The target is a PepSY domain-containing protein from Pseudomonadota.

Target sequence, possibly a single domain: MRKITAFLTASLLTASVAWADQPGADWISKDQAEAALKAAGYTEITKIEADDGHWEGEGTKQDGMKYEFHVDPHSGKITKDEMDH

Starting nanobody, numbered sequentially along the chain: QVQLVESGGGSVQAGGSLRLSCAASGSVLFINPAGWYRQAPGKQRELVAAIYNDGSTEYADFVKGRFTISRDNAKNTVYLQMNSLKPEDTAVYYCKAKVFDLGRGPGLYDYWGQGTQVTVSS

Here is the predicted structure of the unmutated complex.
């Protein structure tokens, strides 16, 4: 029948994985996002992925505390930088 | 305080080659994307080649495989290798790039170089 099941290829669990963002051609790279984070004081990046239109993840700063971040993929600015309690 | 500095322009006979360089100077973390534009007298500035974050490239139709854009990330430098030059390639060539400028509040900003003259004699 019709491929409303294109819905099925895109929905629920598999579709959620299929809808995880892919970096666009004009995004800064993962390495560049990491460089921006390190320039801002991150000493270790434990997780970084493209999701919801930005680079997001977790890392540690010099204080040894864990932080959550968002990096804007077009400007390279850190738009979230919050300590994880 | 960030500048894009072009070099490698000059005069060459038709069929010759030139290599243009564009180096970002100042408090620069990286450059991306970057490209080359050209402007001949009486014409509008037009894209020649671009290189994107993922390493993909774009060339204007008139390039027809004669030019190659490349990037050296360690040197914050973009190159344009120009082979099989024609008199029609005579123009001022401009570098344009987004540069992560640590001196303006960290982030990417657009910069243009001042241009370098390329003259191809028949």
């Amino acid at each position: 029948m019709r491929k409303i099941t294109a819905f099925l290829t895109a929905s629920l669990l598999t579709a959620s994985v299929a809808w995880a963002d892919q970096p666009g051609a004009d995004w800064i790279s993962k390495d560049q996002a990491e460089a921006a984070l390190k320039a801002a004081g991150y000493t270790e990046i434990t997780k970084i992925e493209a999701d919801d239109g930005h680079w997001e993840g977790e890392g540690t700063k010099q204080d040894g505390m864990k932080y959550e971040f968002h990096v804007d993929p077009h400007s390279g600015k850190i738009t979230k930088d919050e300590m994880d309690h | 305080q960030v500048q894009l500095v072009e070099s490698g322009g000059g005069s060459v006979q038709a069929g010759g080659s030139l290599r243009l360089s564009c180096a970002a100077s100042g408090s620069v973390l990286f450059i991306n994307p970057a490209g080359w534009y050209r402007q001949a007298p009486g014409k509008q500035r037009e894209l020649v080649a671009a290189i994107y974050n993922d390493g993909s490239t774009e060339y204007a139709d008139f390039v027809k495989g004669r030019f190659t854009i490349s990037r050296d990330n360690a040197k914050n430098t973009v190159y344009l290798q120009m082979n099989s030059l024609k008199p029609e390639d005579t123009a001022v060539y401009y570098c344009k790039a987004k540069v992560f400028d640590l001196g303006r509040g960290p982030g990417l900003y657009d910069y243009w170089g001042q241009g370098t003259q390329v003259t191809v004699s028949s």

All structures and binding effects here are computed predictions, not laboratory measurements.

## Trial 1: L108->V

With L108->V in the binder's CDR3, predicted binding drops. L108 rests against the target's loop residue S75, and their backbones share a hydrogen bond. Valine is shorter and branches closer to the backbone, which may suit this design's fit less well, but the variant has no reliable pose to check. The starting design remains the current lead.

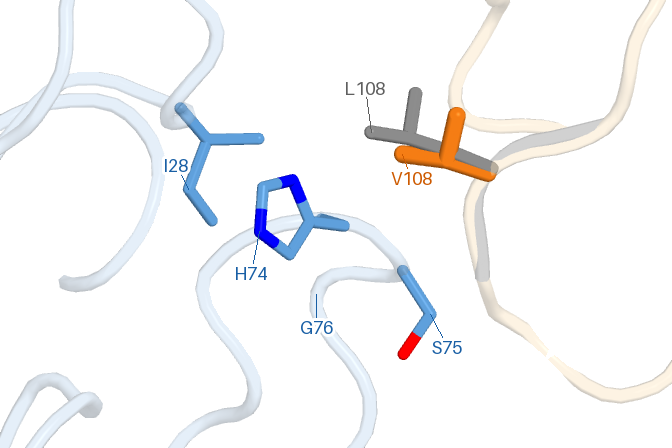
L108->V beside target I28, H74, S75 and G76, with the old side chain gray, the new one orange and target residues blue. These views use one predicted model apiece and draw its polar contacts as dashes; the discussion ignores those that don't recur across predictions.

## Trial 2: L108->F

Put simply, L108->F is expected to make the binder hold the target much less tightly. No dependable pose emerges. A rigid ring may be too bulky where leucine lets the binder's backbone approach target S75. The swap is dropped.

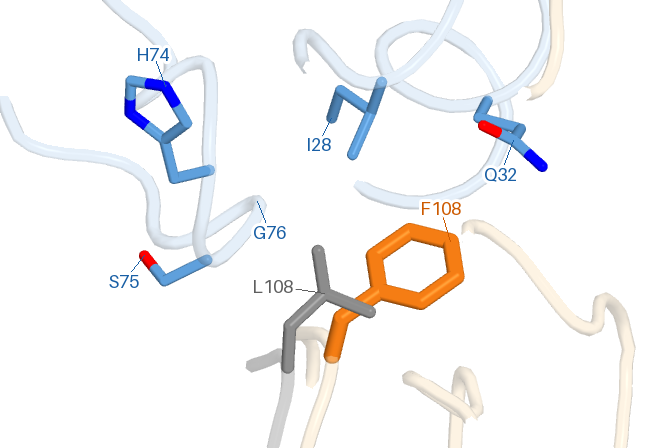
L108->F with target I28, Q32, H74, S75 and G76.

## Trial 3: F30->L + N53->M

Relative to the current lead, F30->L + N53->M sharply reduces predicted binding. In the binder's CDR1, F30 lies against target I28 and Q32. In CDR2, N53 touches target W27 and hydrogen-bonds to its backbone. Leucine gives up the flat aromatic face, and methionine lacks asparagine's hydrogen-bonding amide. Either could matter, but the variant's placement is uncertain and the effects cannot be separated. Neither swap is kept.

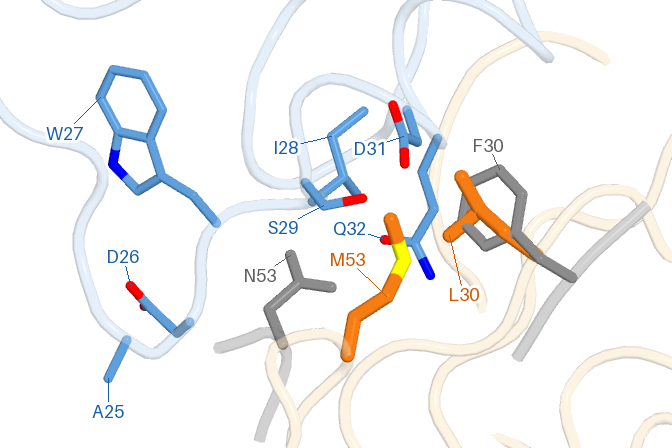
F30->L + N53->M laid onto the earlier design's pose, near target W27, I28 and Q32.

## Trial 4: F30->Y

Built from the current lead, the F30->Y variant is predicted to be the weaker binder. Tyrosine keeps the ring that meets target I28 and Q32 and adds only a hydroxyl, yet the variant cannot be placed with confidence. The site may lack room or a partner for that polar group. F30 stays.

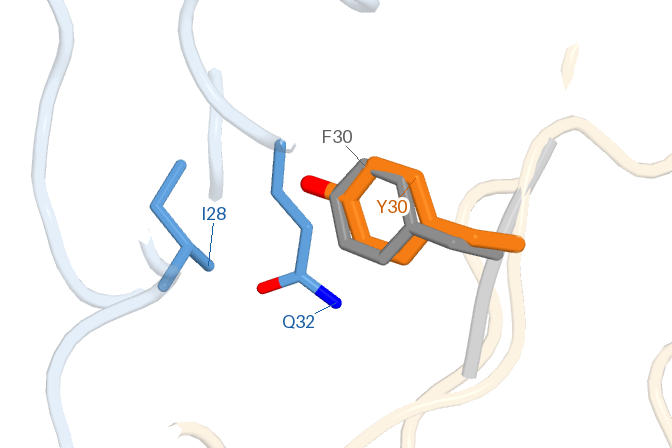
F30->Y beside target I28 and Q32.

## Trial 5: L29->Y + N53->R + F100->H

For L29->Y + N53->R + F100->H, modelled binding deteriorates badly. Binder L29, in CDR1, and F100, in CDR3, cover the target's helical A35 and A36 respectively, with F100 also reaching G76. Such small, nonpolar residues offer little to a polar ring. Arginine also puts a long, charged chain where N53 bonds to the backbone of target W27. With three changes and no trustworthy pose, no single cause stands out, and all are discarded.

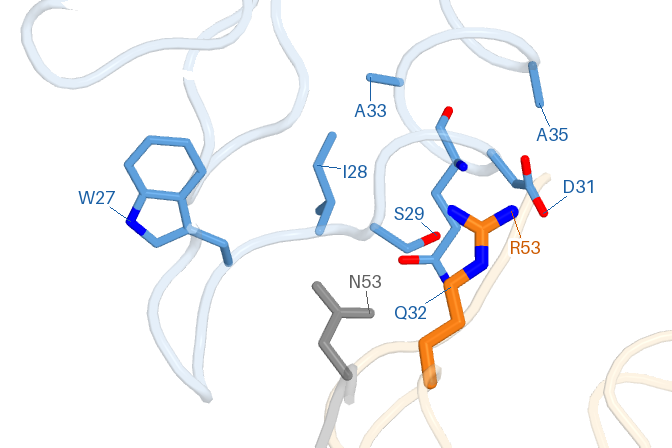
N53->R laid onto the earlier design's pose, near target W27, I28, S29 and Q32.

## Trial 6: N53->I + D54->I + G107->D

Given N53->I + D54->I + G107->D, predicted binding falls steeply. The isoleucines replace two polar CDR2 residues: N53, which bonds to target W27, and D54, which grazes target A25. In CDR3, G107 skims target S75 and K77. Aspartate might pair with that lysine, but it also removes glycine's backbone freedom. The resulting pose is too uncertain to tell these effects apart, and the current lead stands.

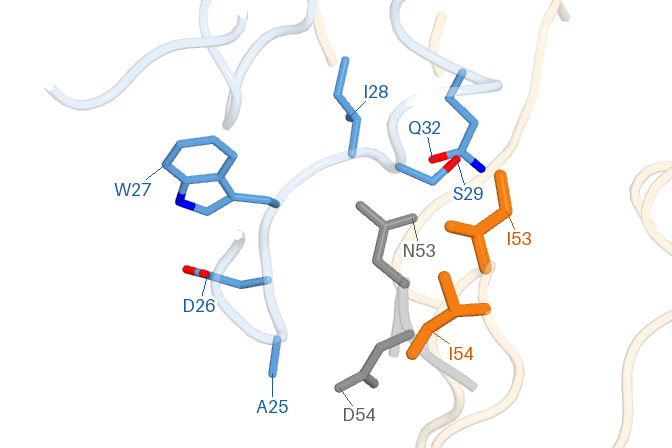
N53->I + D54->I laid onto the earlier design's pose, near target A25, D26 and W27.

## Trial 7: L108->Y

In short, L108->Y is predicted to loosen the binder's grip greatly. As with phenylalanine, no convincing pose is found. Both rings do worse than valine, which suggests that bulk is the larger problem next to target S75. L108 is retained.

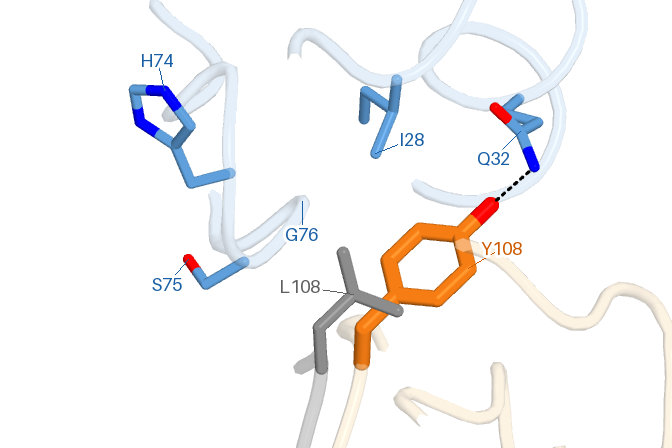
L108->Y with target I28, Q32, H74, S75 and G76.

## Trial 8: Y52->R + N53->S

Compared with the current lead, Y52->R + N53->S improves predicted binding. In CDR2, Y52 only brushes target A25, whereas R52 hydrogen-bonds to that residue's backbone and lies against target D26. A long, positive side chain is a plausible match for this acidic loop. S53 trades asparagine's contacts with target W27 for a hydrogen bond to target Q32.

The whole pose shifts too, so neither swap can take the credit alone. The pair is carried forward as the current lead.

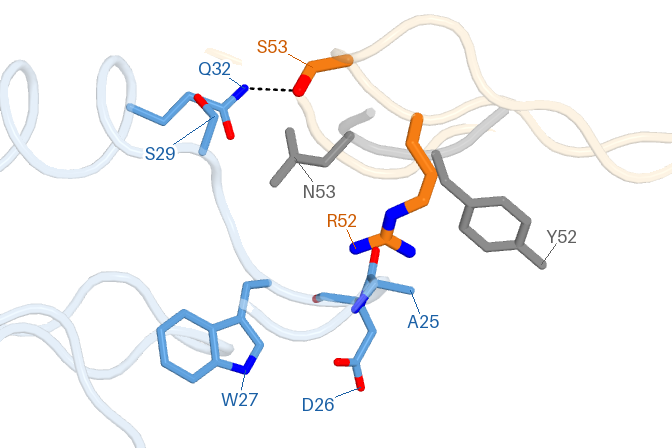
Y52->R + N53->S, with the old binder laid onto the new pose, near target A25, D26, W27 and Q32.

## Trial 9: L29->A

The L29->A variant of the current lead is computed to be a far weaker binder. L29 reaches A35 on the target's helix, and alanine leaves only a methyl group to span that distance. Although the variant has no clear pose, this single swap suggests that leucine's nonpolar reach matters. L29 stays.

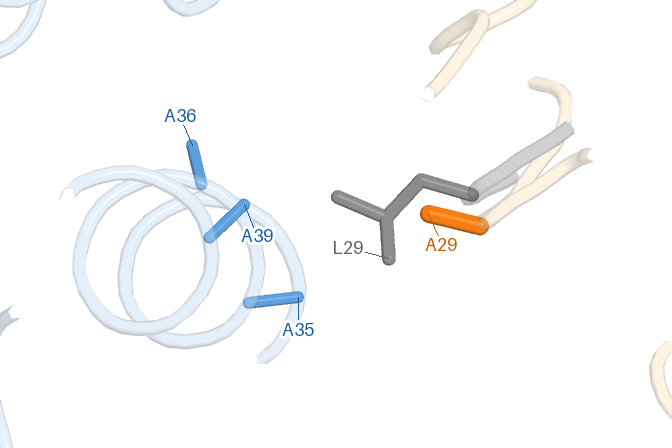
L29->A facing target A35, A36 and A39.

## Trial 10: L102->Y

With L102->Y, predicted binding deteriorates. L102, in CDR3, makes only glancing contact with the target's helical A39, and tyrosine makes no lasting contact with the target. So small a change in contacts does not readily explain the result. The swap is set aside.

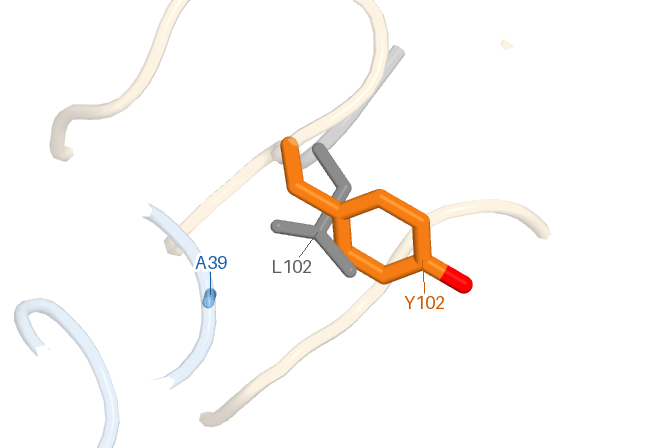
L102->Y near target A39.

## Trial 11: F30->V + S53->V + G107->R

Given F30->V + S53->V + G107->R, expected binding drops heavily. V30 offers much less surface to target I28 and Q32, and V53 lacks the hydroxyl with which serine can bond to Q32. R107 brings bulk and positive charge close to target K77. Each is a possible cost, but the variant settles into no reliable pose, and none is kept.

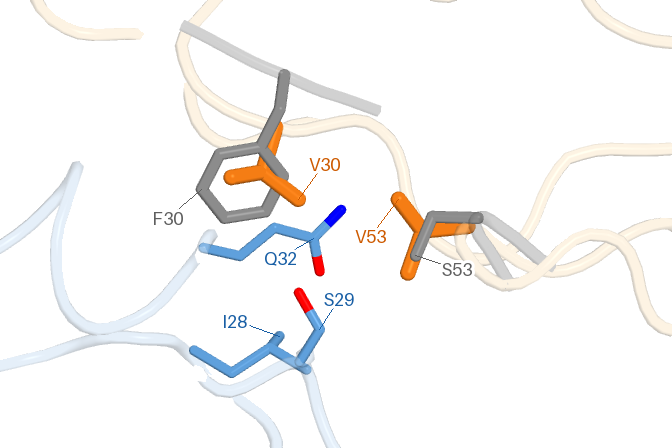
F30->V + S53->V laid onto the earlier design's pose, near target I28, S29 and Q32.

## Trial 12: P33->T + E58->D + V99->I

Put simply, P33->T + E58->D + V99->I is predicted to make the binder stick more tightly. These positions, in CDR1, CDR2 and CDR3 respectively, have no steady contact with the target before or after.

The contacts change elsewhere. Binder F30 reaches target A35, the backbone of binder I31 gains a hydrogen bond to target Q32, and binder N32 moves its packing from Q32 to target I28. Binder R52 stops resting on target D26, and S53 gives up its bond to Q32, now bonding to the backbone of target W27.

The effect is probably indirect. Replacing proline could relax CDR1, for instance, but no variant isolates that swap. All three enter the current lead.

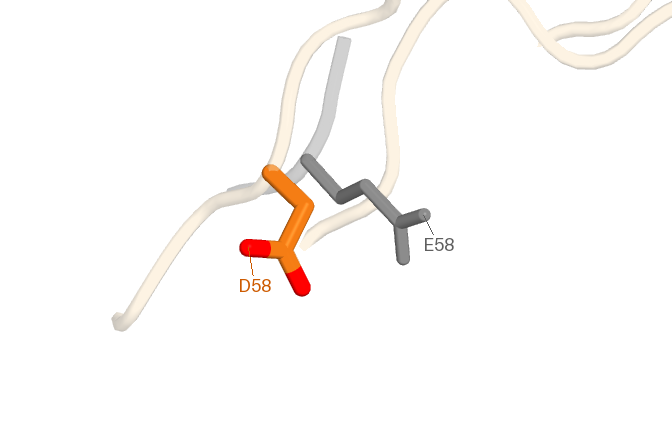
E58->D, with no target residue close enough to be drawn.

## Trial 13: S53->M + G107->A + Y109->R

Against the current lead, S53->M + G107->A + Y109->R greatly reduces modelled binding. Methionine cannot reproduce serine's hydroxyl bond to the backbone of target W27. In CDR3, alanine restricts the backbone where G107 grazes target S75, and arginine adds a like charge where Y109 brushes target K77. Without a credible pose these remain possibilities. The swaps are dropped.

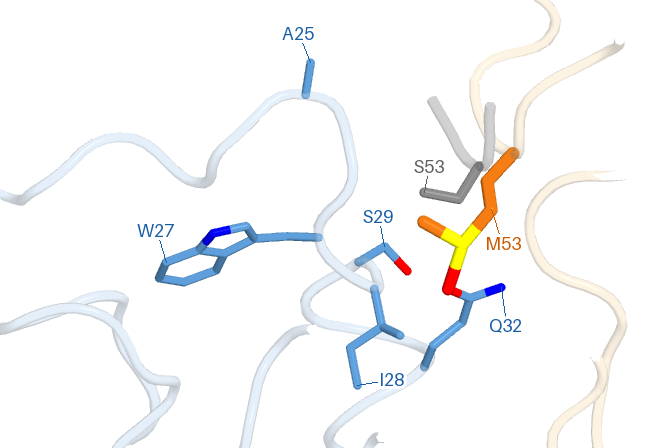
S53->M near target A25, W27, I28, S29 and Q32.

## Trial 14: F30->H

Made from the current lead, the F30->H variant is predicted to be much the weaker binder. F30 now sits against Q32 and A35 on the target's helix, while the histidine variant cannot be positioned reliably. Together with the tyrosine result, this suggests that the site prefers a wholly nonpolar ring. F30 is retained.

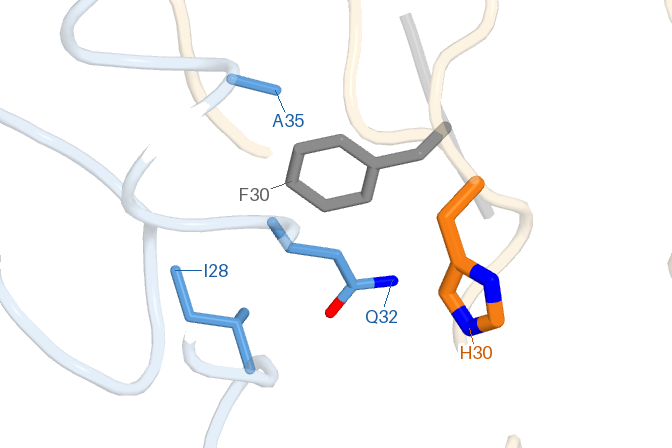
F30->H beside target I28, Q32 and A35.

## Trial 15: F30->L + G105->S + Y109->R

For F30->L + G105->S + Y109->R, computed binding deteriorates severely. Leucine removes the ring that covers target Q32 and A35. The two CDR3 swaps alter residues that lightly touch target K77, costing flexibility at 105 and adding positive charge at 109. The pose is again doubtful, and neither F30->L nor Y109->R is ever tested alone, so the cause stays open. The current lead is unchanged.

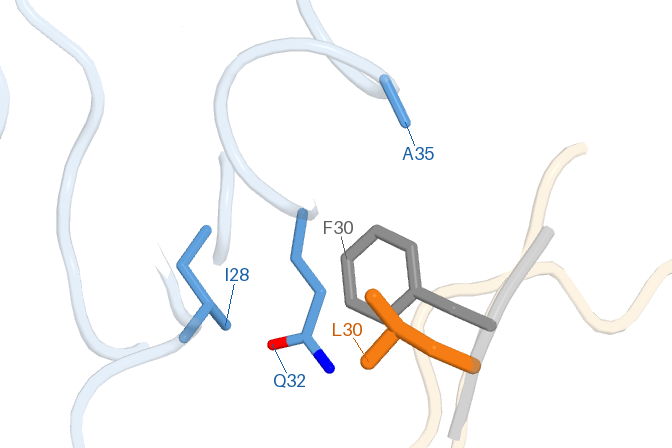
F30->L beside target I28, Q32 and A35.

## Trial 16: L108->V

With L108->V in the current lead, predicted binding rises. Here L108 touches target I28 and S75. Valine instead nestles against target H74 and S75, preserving the backbone-to-backbone hydrogen bond with S75. Elsewhere, binder F30 loses its contact with target A35.

The same swap lowers predicted binding in trial 1. The intervening swaps and shifted pose may have placed CDR3 where a shorter side chain fits better, so a rejected swap can merit another test once its surroundings change. V108 is kept.

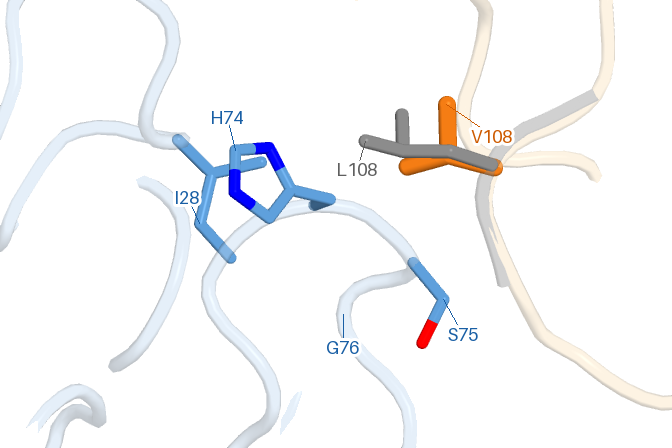
L108->V with target I28, H74, S75 and G76.

## The resulting design

The best design overall carries P33->T + Y52->R + N53->S + E58->D + V99->I + L108->V. Its predicted binding is far better than the starting design's, though the modelled interface is only moderately certain.

Final sequence: QVQLVESGGGSVQAGGSLRLSCAASGSVLFINTAGWYRQAPGKQRELVAAIRSDGSTDYADFVKGRFTISRDNAKNTVYLQMNSLKPEDTAVYYCKAKIFDLGRGPGVYDYWGQGTQVTVSS

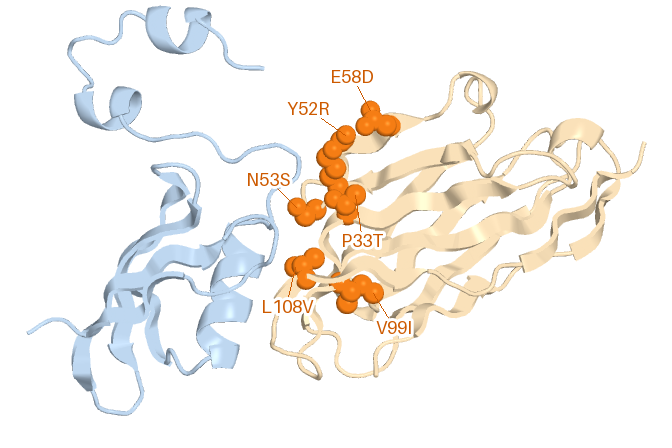
The whole final complex, with the target pale blue, the binder pale orange and side chains that differ from the start shown as orange spheres.

## What the target wants

On the target's helix, the predictions favor substantial nonpolar side chains: binder L29 on A35, F30 on Q32 and nearby I28, and F100 on A36 and nearby G76. Single swaps support L29 and F30, while the case for F100 rests mainly on its contacts.

Along the target's A25 to I28 loop, they favor polar partners. In the final model, binder R52 lies against A25 and forms a salt bridge with D26, and the small S53 bonds to the backbone of W27. Binder N32 bonds to the backbone of D26 and touches I28, while the backbone of binder I31 bonds to Q32 on the helix.

At the target's H74 to K77 loop, they favor a close backbone approach. Binder P106 and V108 make backbone hydrogen bonds to K77 and S75 respectively. Position 108 suits a compact aliphatic residue, with valine preferred only in the later design. T33, D58 and I99 are supported only as a group.

The predictions argue against alanine at binder position 29, polar rings at 30, tyrosine at 102 and aromatic bulk at 108. Smaller aliphatic residues at 30, large or nonpolar residues at 53, arginine at 109 and replacements for G105 or G107 also look unfavorable, though that evidence comes only from combined swaps.